Interviewer: The target is protein NATD1 from Pristionchus, possibly just one domain of it. Where is the site?

Designer: It spans a lysine-rich loop, neighbouring helices and the N-terminal region. No binder here has been made or assayed, so structures and outcomes alike are computed.

Interviewer: Here is the target sequence: MSVAARVEHIRKSMQFVIKLGGSIPDAHLAYKPVAGNEKVLDFYHTFVPKEAGGKGLAKVLVEAGFKYAGDEGLKVRPTCSYIAKFVEKGATPEQIKVVEDSFKPKL

And the starting antibody, numbered sequentially along each chain: VH: EVQLQESGPGLVQPSQSLSITCTVSGFSDDIDEDHWVRQSPGKGLEWLGVIDWDGDKFYNAAFISRLSISKDNSKSQVFFKMNSLQTNDTAIYFCVRSNGFGTGMLYWGQGTLVTVSA VL: DVLMTQTPLSLPVSLGDQASISCRSSQTDLYDFLNTFIEWYLQKPGQSPKLLIYKASNRASGVPDRFSGSGSGTDFTLKISRVEAADLGVYYCFQRLIAPLTFGGGTKLEIK

Structure prediction before any mutation:
Amino acid sequence: MSVAARVEHIRKSMQFVIKLGGSIPDAHLAYKPVAGNEKVLDFYHTFVPKEAGGKGLAKVLVEAGFKYAGDEGLKVRPTCSYIAKFVEKGATPEQIKVVEDSFKPKL
Amino acid sequence: EVQLQESGPGLVQPSQSLSITCTVSGFSDDIDEDHWVRQSPGKGLEWLGVIDWDGDKFYNAAFISRLSISKDNSKSQVFFKMNSLQTNDTAIYFCVRSNGFGTGMLYWGQGTLVTVSA
Amino acid sequence: DVLMTQTPLSLPVSLGDQASISCRSSQTDLYDFLNTFIEWYLQKPGQSPKLLIYKASNRASGVPDRFSGSGSGTDFTLKISRVEAADLGVYYCFQRLIAPLTFGGGTKLEIK
């Protein structure tokens, strides 16, 4: 089972989704293109259901979104509060390179 | 270094409520998740619930009707309250910190023994 | 609830032996994600549990490399390549994918 099978990228709704099964709501990351700059994606929302036992799935979603943006030559604007904290405290140097320059953490 | 210390009552009578305060010292990353875990000879380690950095709470469904977790970030304290204790609630209660980036429950308090005795 | 089944319950060894502890999860729907959320803890006598391994195979800071974790799907293993006296205690696996978060029943490592 590959890592890609864990996270679905639903382009039509502009989301990365993890299905938890049964009656449990999906975990997801929502993005939208920045108005006037389709090379930048605004990662504006993450959701993890209370049945998951904390926000660990949000990190999985964020990493998938950053990989997609990097592979496509896009930049990420991290307006979601969890993702902003991830950029400040949890992102690797490679992931930080994908962040829109004005949103990169200060050294 | 992050350190956690539980402060609780020690002895509780059946049907009474338990309150434990966890005091956190050292640097906090603001994305931390604070868990409560108990340990008893009959049931081993049991996770009770978690409160994350923004106040969202996740409870073990077996305890949700009698459990409340809250925090006061200005005092670096996390609060645990459990109602209607019975003798099988006798356990060592731990506060535990993980971070929201999936590196596990790295910081544990020393635990506080709570004995529920008629 | 996700049941975490550890084997063996008790593991007597001599110093310097290799030790192996197994953990199996009852999780069947989400096993693709499970290894990201598997952790191992050691509780030495009179102490709080201490994190050894996270994400099934990553050693926590300060954990010697004689400890290694592996596994995927629903089956996970902790190995100690050369047991030392300081390794005595009870080992727990733990899943934090689905609430309630659950520990295994423990494996007591004891020196003969």

The first candidate carries light I98L, in CDR-L3. How does it fare?

Designer: It ranks better than the start and becomes the incumbent. Isoleucine only grazes target E51 and A52, while leucine also brushes G53. Its shape may suit that loop, though such faint contacts explain little.

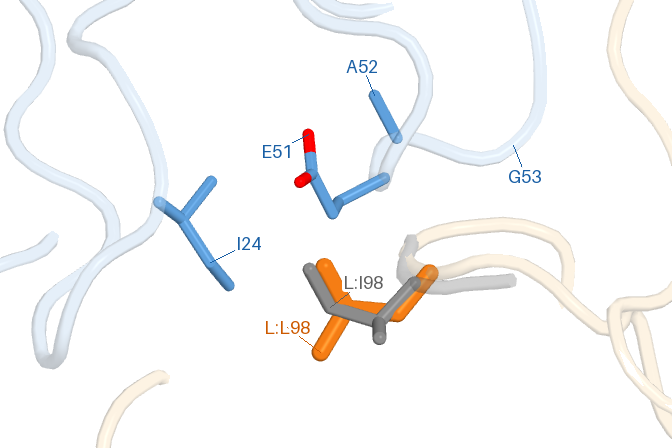
Light I98L near target E51, A52 and G53, with the old side chain gray, the new one orange and target residues blue. These views use one predicted model apiece and draw its polar contacts as dashes; only those that persist from model to model count as bonds in the text.

Interviewer: What about light F33L, in CDR-L1?

Designer: This replacement is expected to enhance affinity, and it is kept. The ring lies against target I18, whereas leucine meets R6 and L57, perhaps fitting more easily between them. Heavy E33 also gains a hydrogen bond to the target K55 backbone.

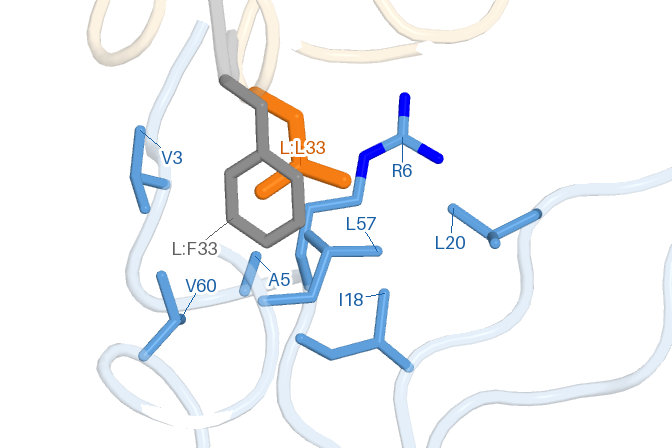
Light F33L among target R6, I18 and L57.

Interviewer: And heavy F58Y, in CDR-H2?

Designer: It ranks level with the incumbent, which stays. Either ring rests against target K50 and G54, so the hydroxyl seems to add little.

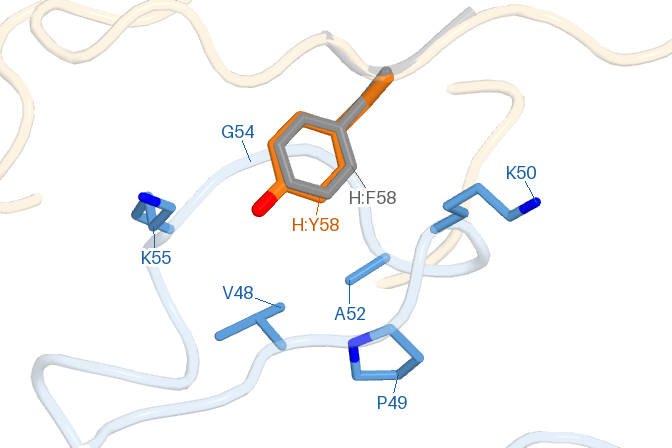
Heavy F58Y beside target K50 and G54.

Interviewer: Suppose heavy F101E, in CDR-H3, comes with light L30E, in CDR-L1?

Designer: The modelled interaction gets weaker, so both are dropped. Heavy F101 hydrogen-bonds through its backbone to target K59 and nestles against K59, Y82, F86, K89 and G90. Glutamate trades all that for a salt bridge to K59, while light position 30 loses target L20. Either loss of hydrophobic contact could be responsible.

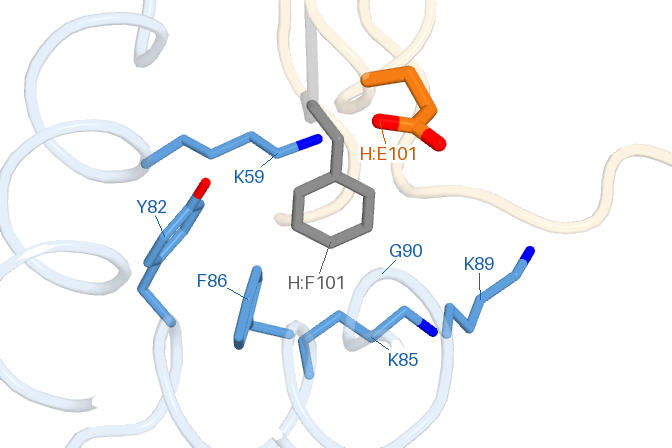
Heavy F101E with target K59, Y82, F86 and K89.

Interviewer: What does heavy F101N do alone?

Designer: Predicted binding is about the same, and the incumbent stands. Asparagine keeps the backbone bond and packing with target K59 but gives up the ring's other partners. The ring therefore looks dispensable, although new contacts from heavy E33 and F58 to the target loop may compensate.

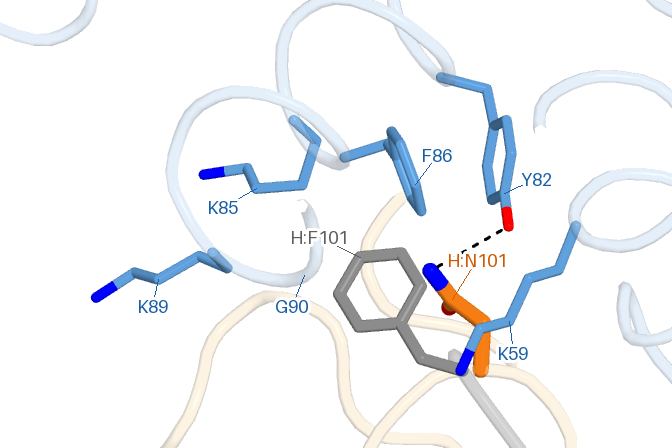
Heavy F101N with target K59, Y82 and F86.

Interviewer: How about heavy F101L with light L30P and L33H?

Designer: That candidate scores far below the incumbent and is discarded. Heavy L101 retains target K59, F86 and G90. Light P30 loses target L20, and light H33 leaves L57 for A5, I18 and backbone bonds to R6 and K19. Since heavy position 101 tolerates asparagine, I suspect the light replacements, particularly proline constraining CDR-L1, but none is isolated.

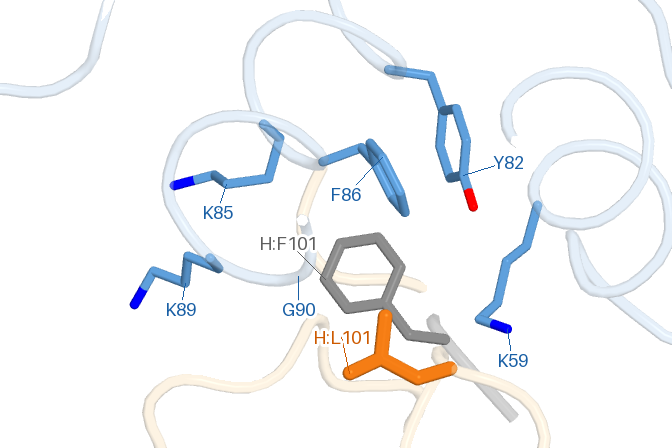
Heavy F101L with target K59, F86 and G90.

Interviewer: What happens with heavy E33W, in CDR-H1?

Designer: It ranks far worse and is rejected. Glutamate hydrogen-bonds to the target K55 backbone, whereas the tryptophan variant cannot be placed reliably on the target. Crowding by the large ring is plausible, but only a guess.

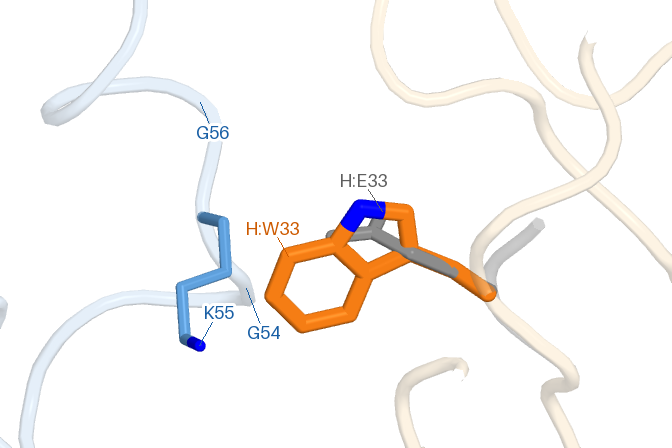
Heavy E33W, laid onto the earlier design's pose, near target G54, K55 and G56.

Interviewer: And heavy S28A, in CDR-H1, plus light Y31V, in CDR-L1?

Designer: The ranking hardly moves, so neither is adopted. Heavy position 28 has no lasting target contact either way. Valine gives up the light tyrosine's contact with target M1, which suggests that this contact matters little.

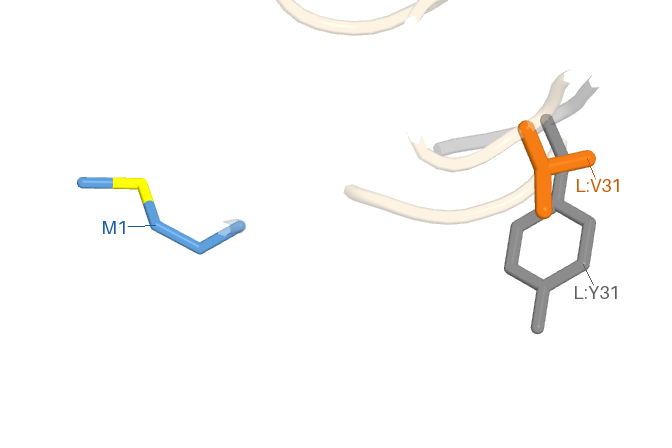
Light Y31V near target M1.

Interviewer: What of heavy F58K?

Designer: It is expected to reduce affinity, so phenylalanine stays. Lysine touches target G53 and G54 but loses K50, and heavy E33 loses its bond to target K55. A flat, neutral ring probably suits this spot more than another positive charge among the target's lysines.

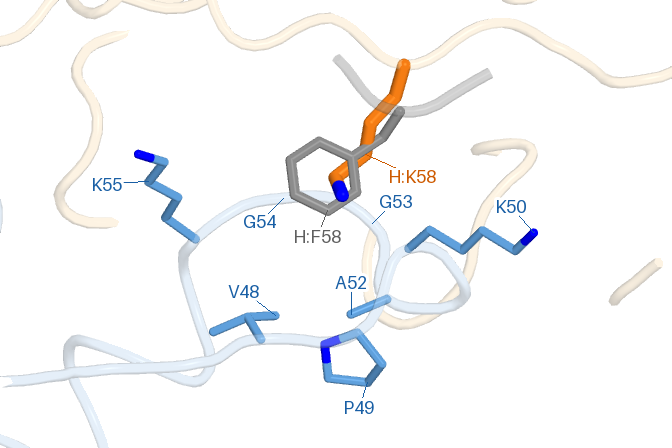
Heavy F58K near target K50, G53, G54 and K55.

Interviewer: And light L98A?

Designer: The modelled interaction becomes far weaker, and leucine is retained. Leucine only skims target I24 and E51 to G53, yet with alanine those touches vanish, along with heavy E33's bond to target K55 and light L30's contact with L20. I infer that its bulk helps position the interface.

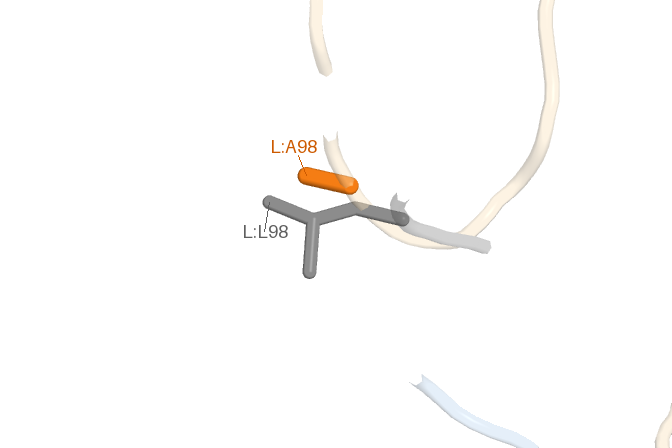
Light L98A, with the old binder laid onto the new pose and no target residue close enough to draw.

Interviewer: What if heavy D52E and F58Y, both in CDR-H2, join light D32E, in CDR-L1?

Designer: This candidate is predicted to bind better and becomes the incumbent. Heavy E52 exchanges aspartate's salt bridge with target K55 for a hydrogen bond to its backbone, and heavy Y58 adds packing against K55. Light E32 keeps the salt bridge to target R6 and leans on R6 instead of M1. Glutamate's longer reach may help, since F58Y alone is neutral, but the credit cannot be divided.

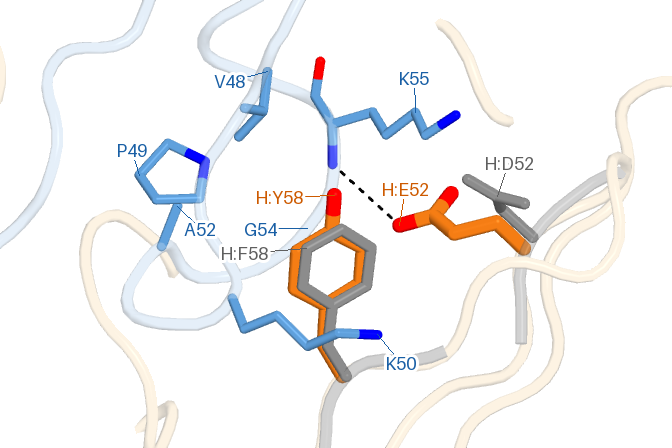
Heavy F58Y and D52E around target K50, G54 and K55.

Interviewer: From there, heavy E52W?

Designer: It scores below the incumbent, so glutamate remains. Tryptophan spreads over target G53, G54 and K55 but lacks glutamate's hydrogen bond, and heavy D56 and Y58 each lose a contact with that loop. An acid seems to suit target K55 more than a bulky ring.

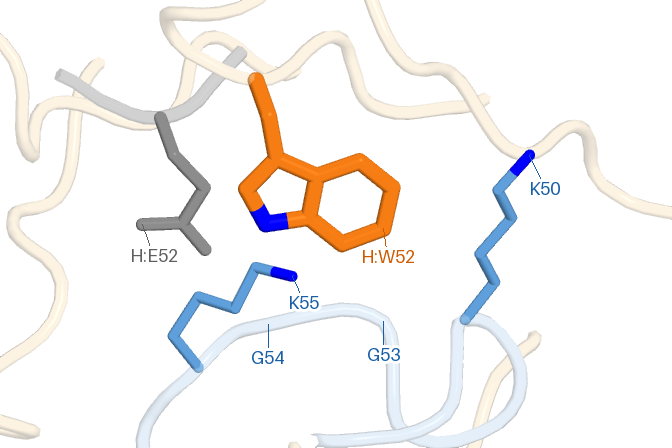
Heavy E52W against target G53, G54 and K55.

Interviewer: How does heavy E33D do with light L101S, in CDR-L3?

Designer: The pair ranks better, giving a new incumbent. Heavy position 33 has no stable contact before or after, and serine only grazes target G53, where leucine packs. However, heavy E52 gains a salt bridge to target K55 and contact with G54, while heavy Y58 reaches G53. The smaller side chains may let the loop settle in, though neither replacement is seen alone.

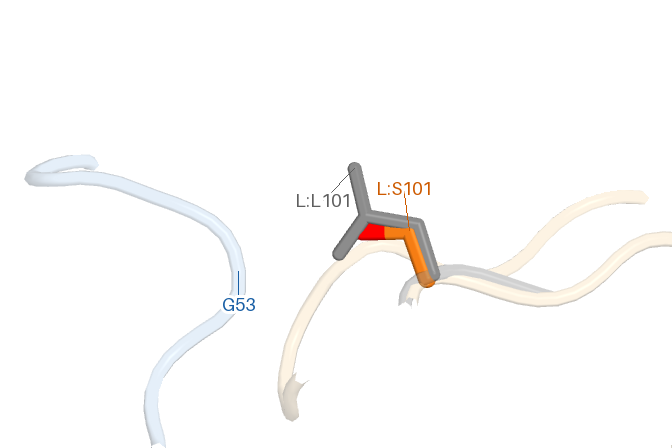
Light L101S beside target G53.

Interviewer: What about light A99N, in CDR-L3?

Designer: Expected affinity is essentially unchanged, so alanine stays. Both residues bond backbone to backbone with target E51. Asparagine adds a hydrogen bond to the K50 backbone and packing against E51 and A52, to no evident benefit.

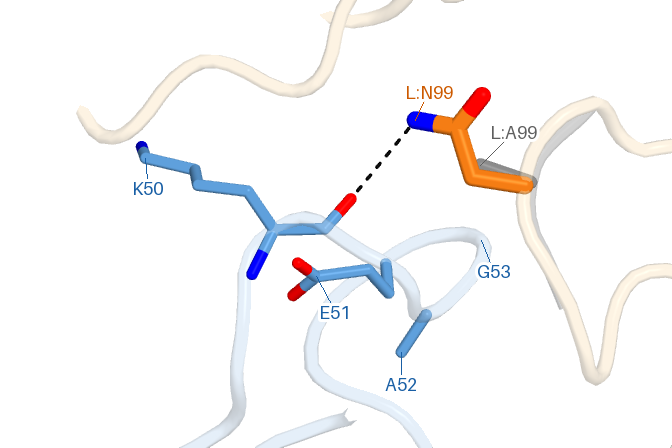
Light A99N along target K50, E51 and A52.

Interviewer: And light E32M?

Designer: It scores on a par with the incumbent and is not taken up. In the incumbent, glutamate lies along target R6 without a steady salt bridge. Methionine does likewise and adds M1, so charge here appears optional.

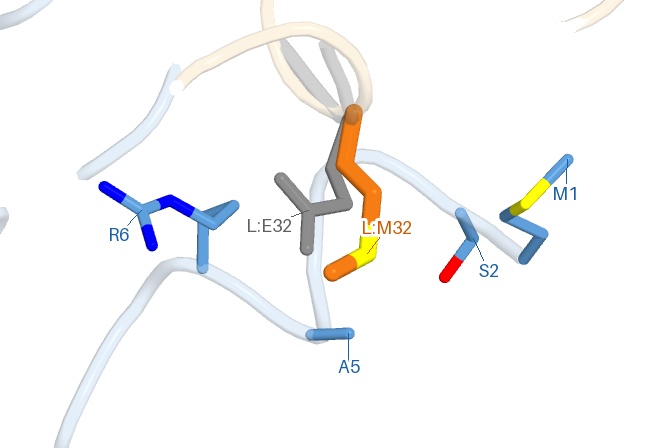
Light E32M near target M1 and R6.

Interviewer: Does heavy L106Q, in CDR-H3, make a difference?

Designer: The modelled interaction holds steady, and leucine remains. Neither side chain engages the target consistently, which fits that indifference.

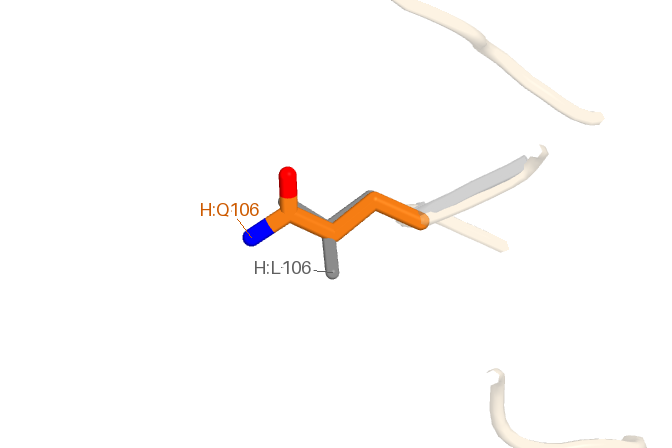
Heavy L106Q, with no target residue close enough to draw.

Interviewer: What about heavy D30P, in CDR-H1, with light R96I and A99S, in CDR-L3?

Designer: The candidate is predicted to bind worse and is set aside. Proline merely touches target K89, forfeiting aspartate's salt bridges to K85 and K89. Light I96 presses on target G53, which arginine only brushes, and light S99 keeps the backbone bond to E51. Heavy E52 also loses its bridge to target K55. The lost charge pairs are a likely cause, though no replacement is isolated.

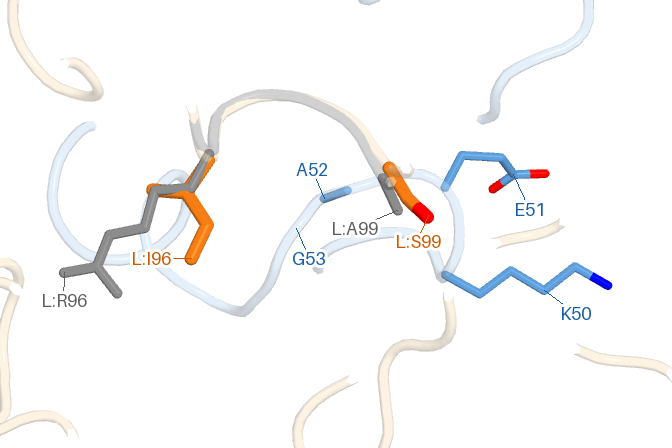
Light A99S and R96I near target E51 and G53.

Interviewer: Which design comes out on top?

Designer: The one carrying heavy E33D, D52E and F58Y with light D32E, F33L, I98L and L101S. It ranks far better than the start, and its interface is predicted with confidence.

Its sequences are: VH: EVQLQESGPGLVQPSQSLSITCTVSGFSDDIDDDHWVRQSPGKGLEWLGVIEWDGDKYYNAAFISRLSISKDNSKSQVFFKMNSLQTNDTAIYFCVRSNGFGTGMLYWGQGTLVTVSA VL: DVLMTQTPLSLPVSLGDQASISCRSSQTDLYELLNTFIEWYLQKPGQSPKLLIYKASNRASGVPDRFSGSGSGTDFTLKISRVEAADLGVYYCFQRLLAPSTFGGGTKLEIK

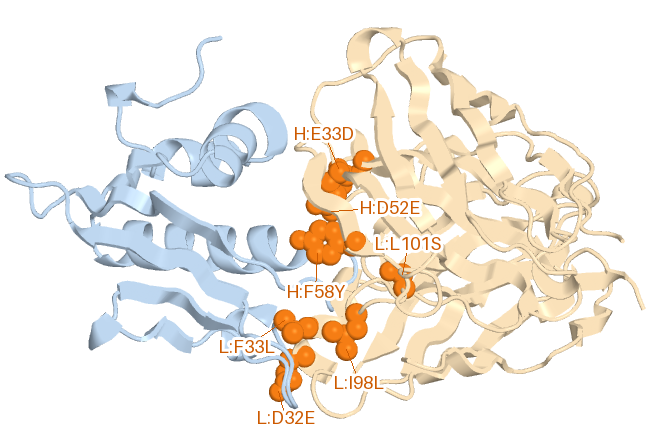
The final complex, with the target pale blue, the binder pale orange and side chains that differ from the start as orange spheres.

Interviewer: So what does this target want from a binder?

Designer: The predictions favor acids facing its lysines: heavy E52, D54 and D56 around target K55, and heavy D29 and D30 toward K89 and K85. They favor an aromatic ring at heavy 58 and leucine at light 33, by target R6 and L57. Leucine also suits light 98, despite its faint contacts, and the small heavy D33 and light S101 do well as a pair.

Heavy 101 and light 99 supply backbone bonds and tolerate some side-chain variation. Light L30 on target L20 looks worth keeping, though it changes only in combinations. The predictions argue against tryptophan at heavy 33 or 52, lysine at heavy 58 and alanine at light 98, and more tentatively against proline at position 30 of either chain.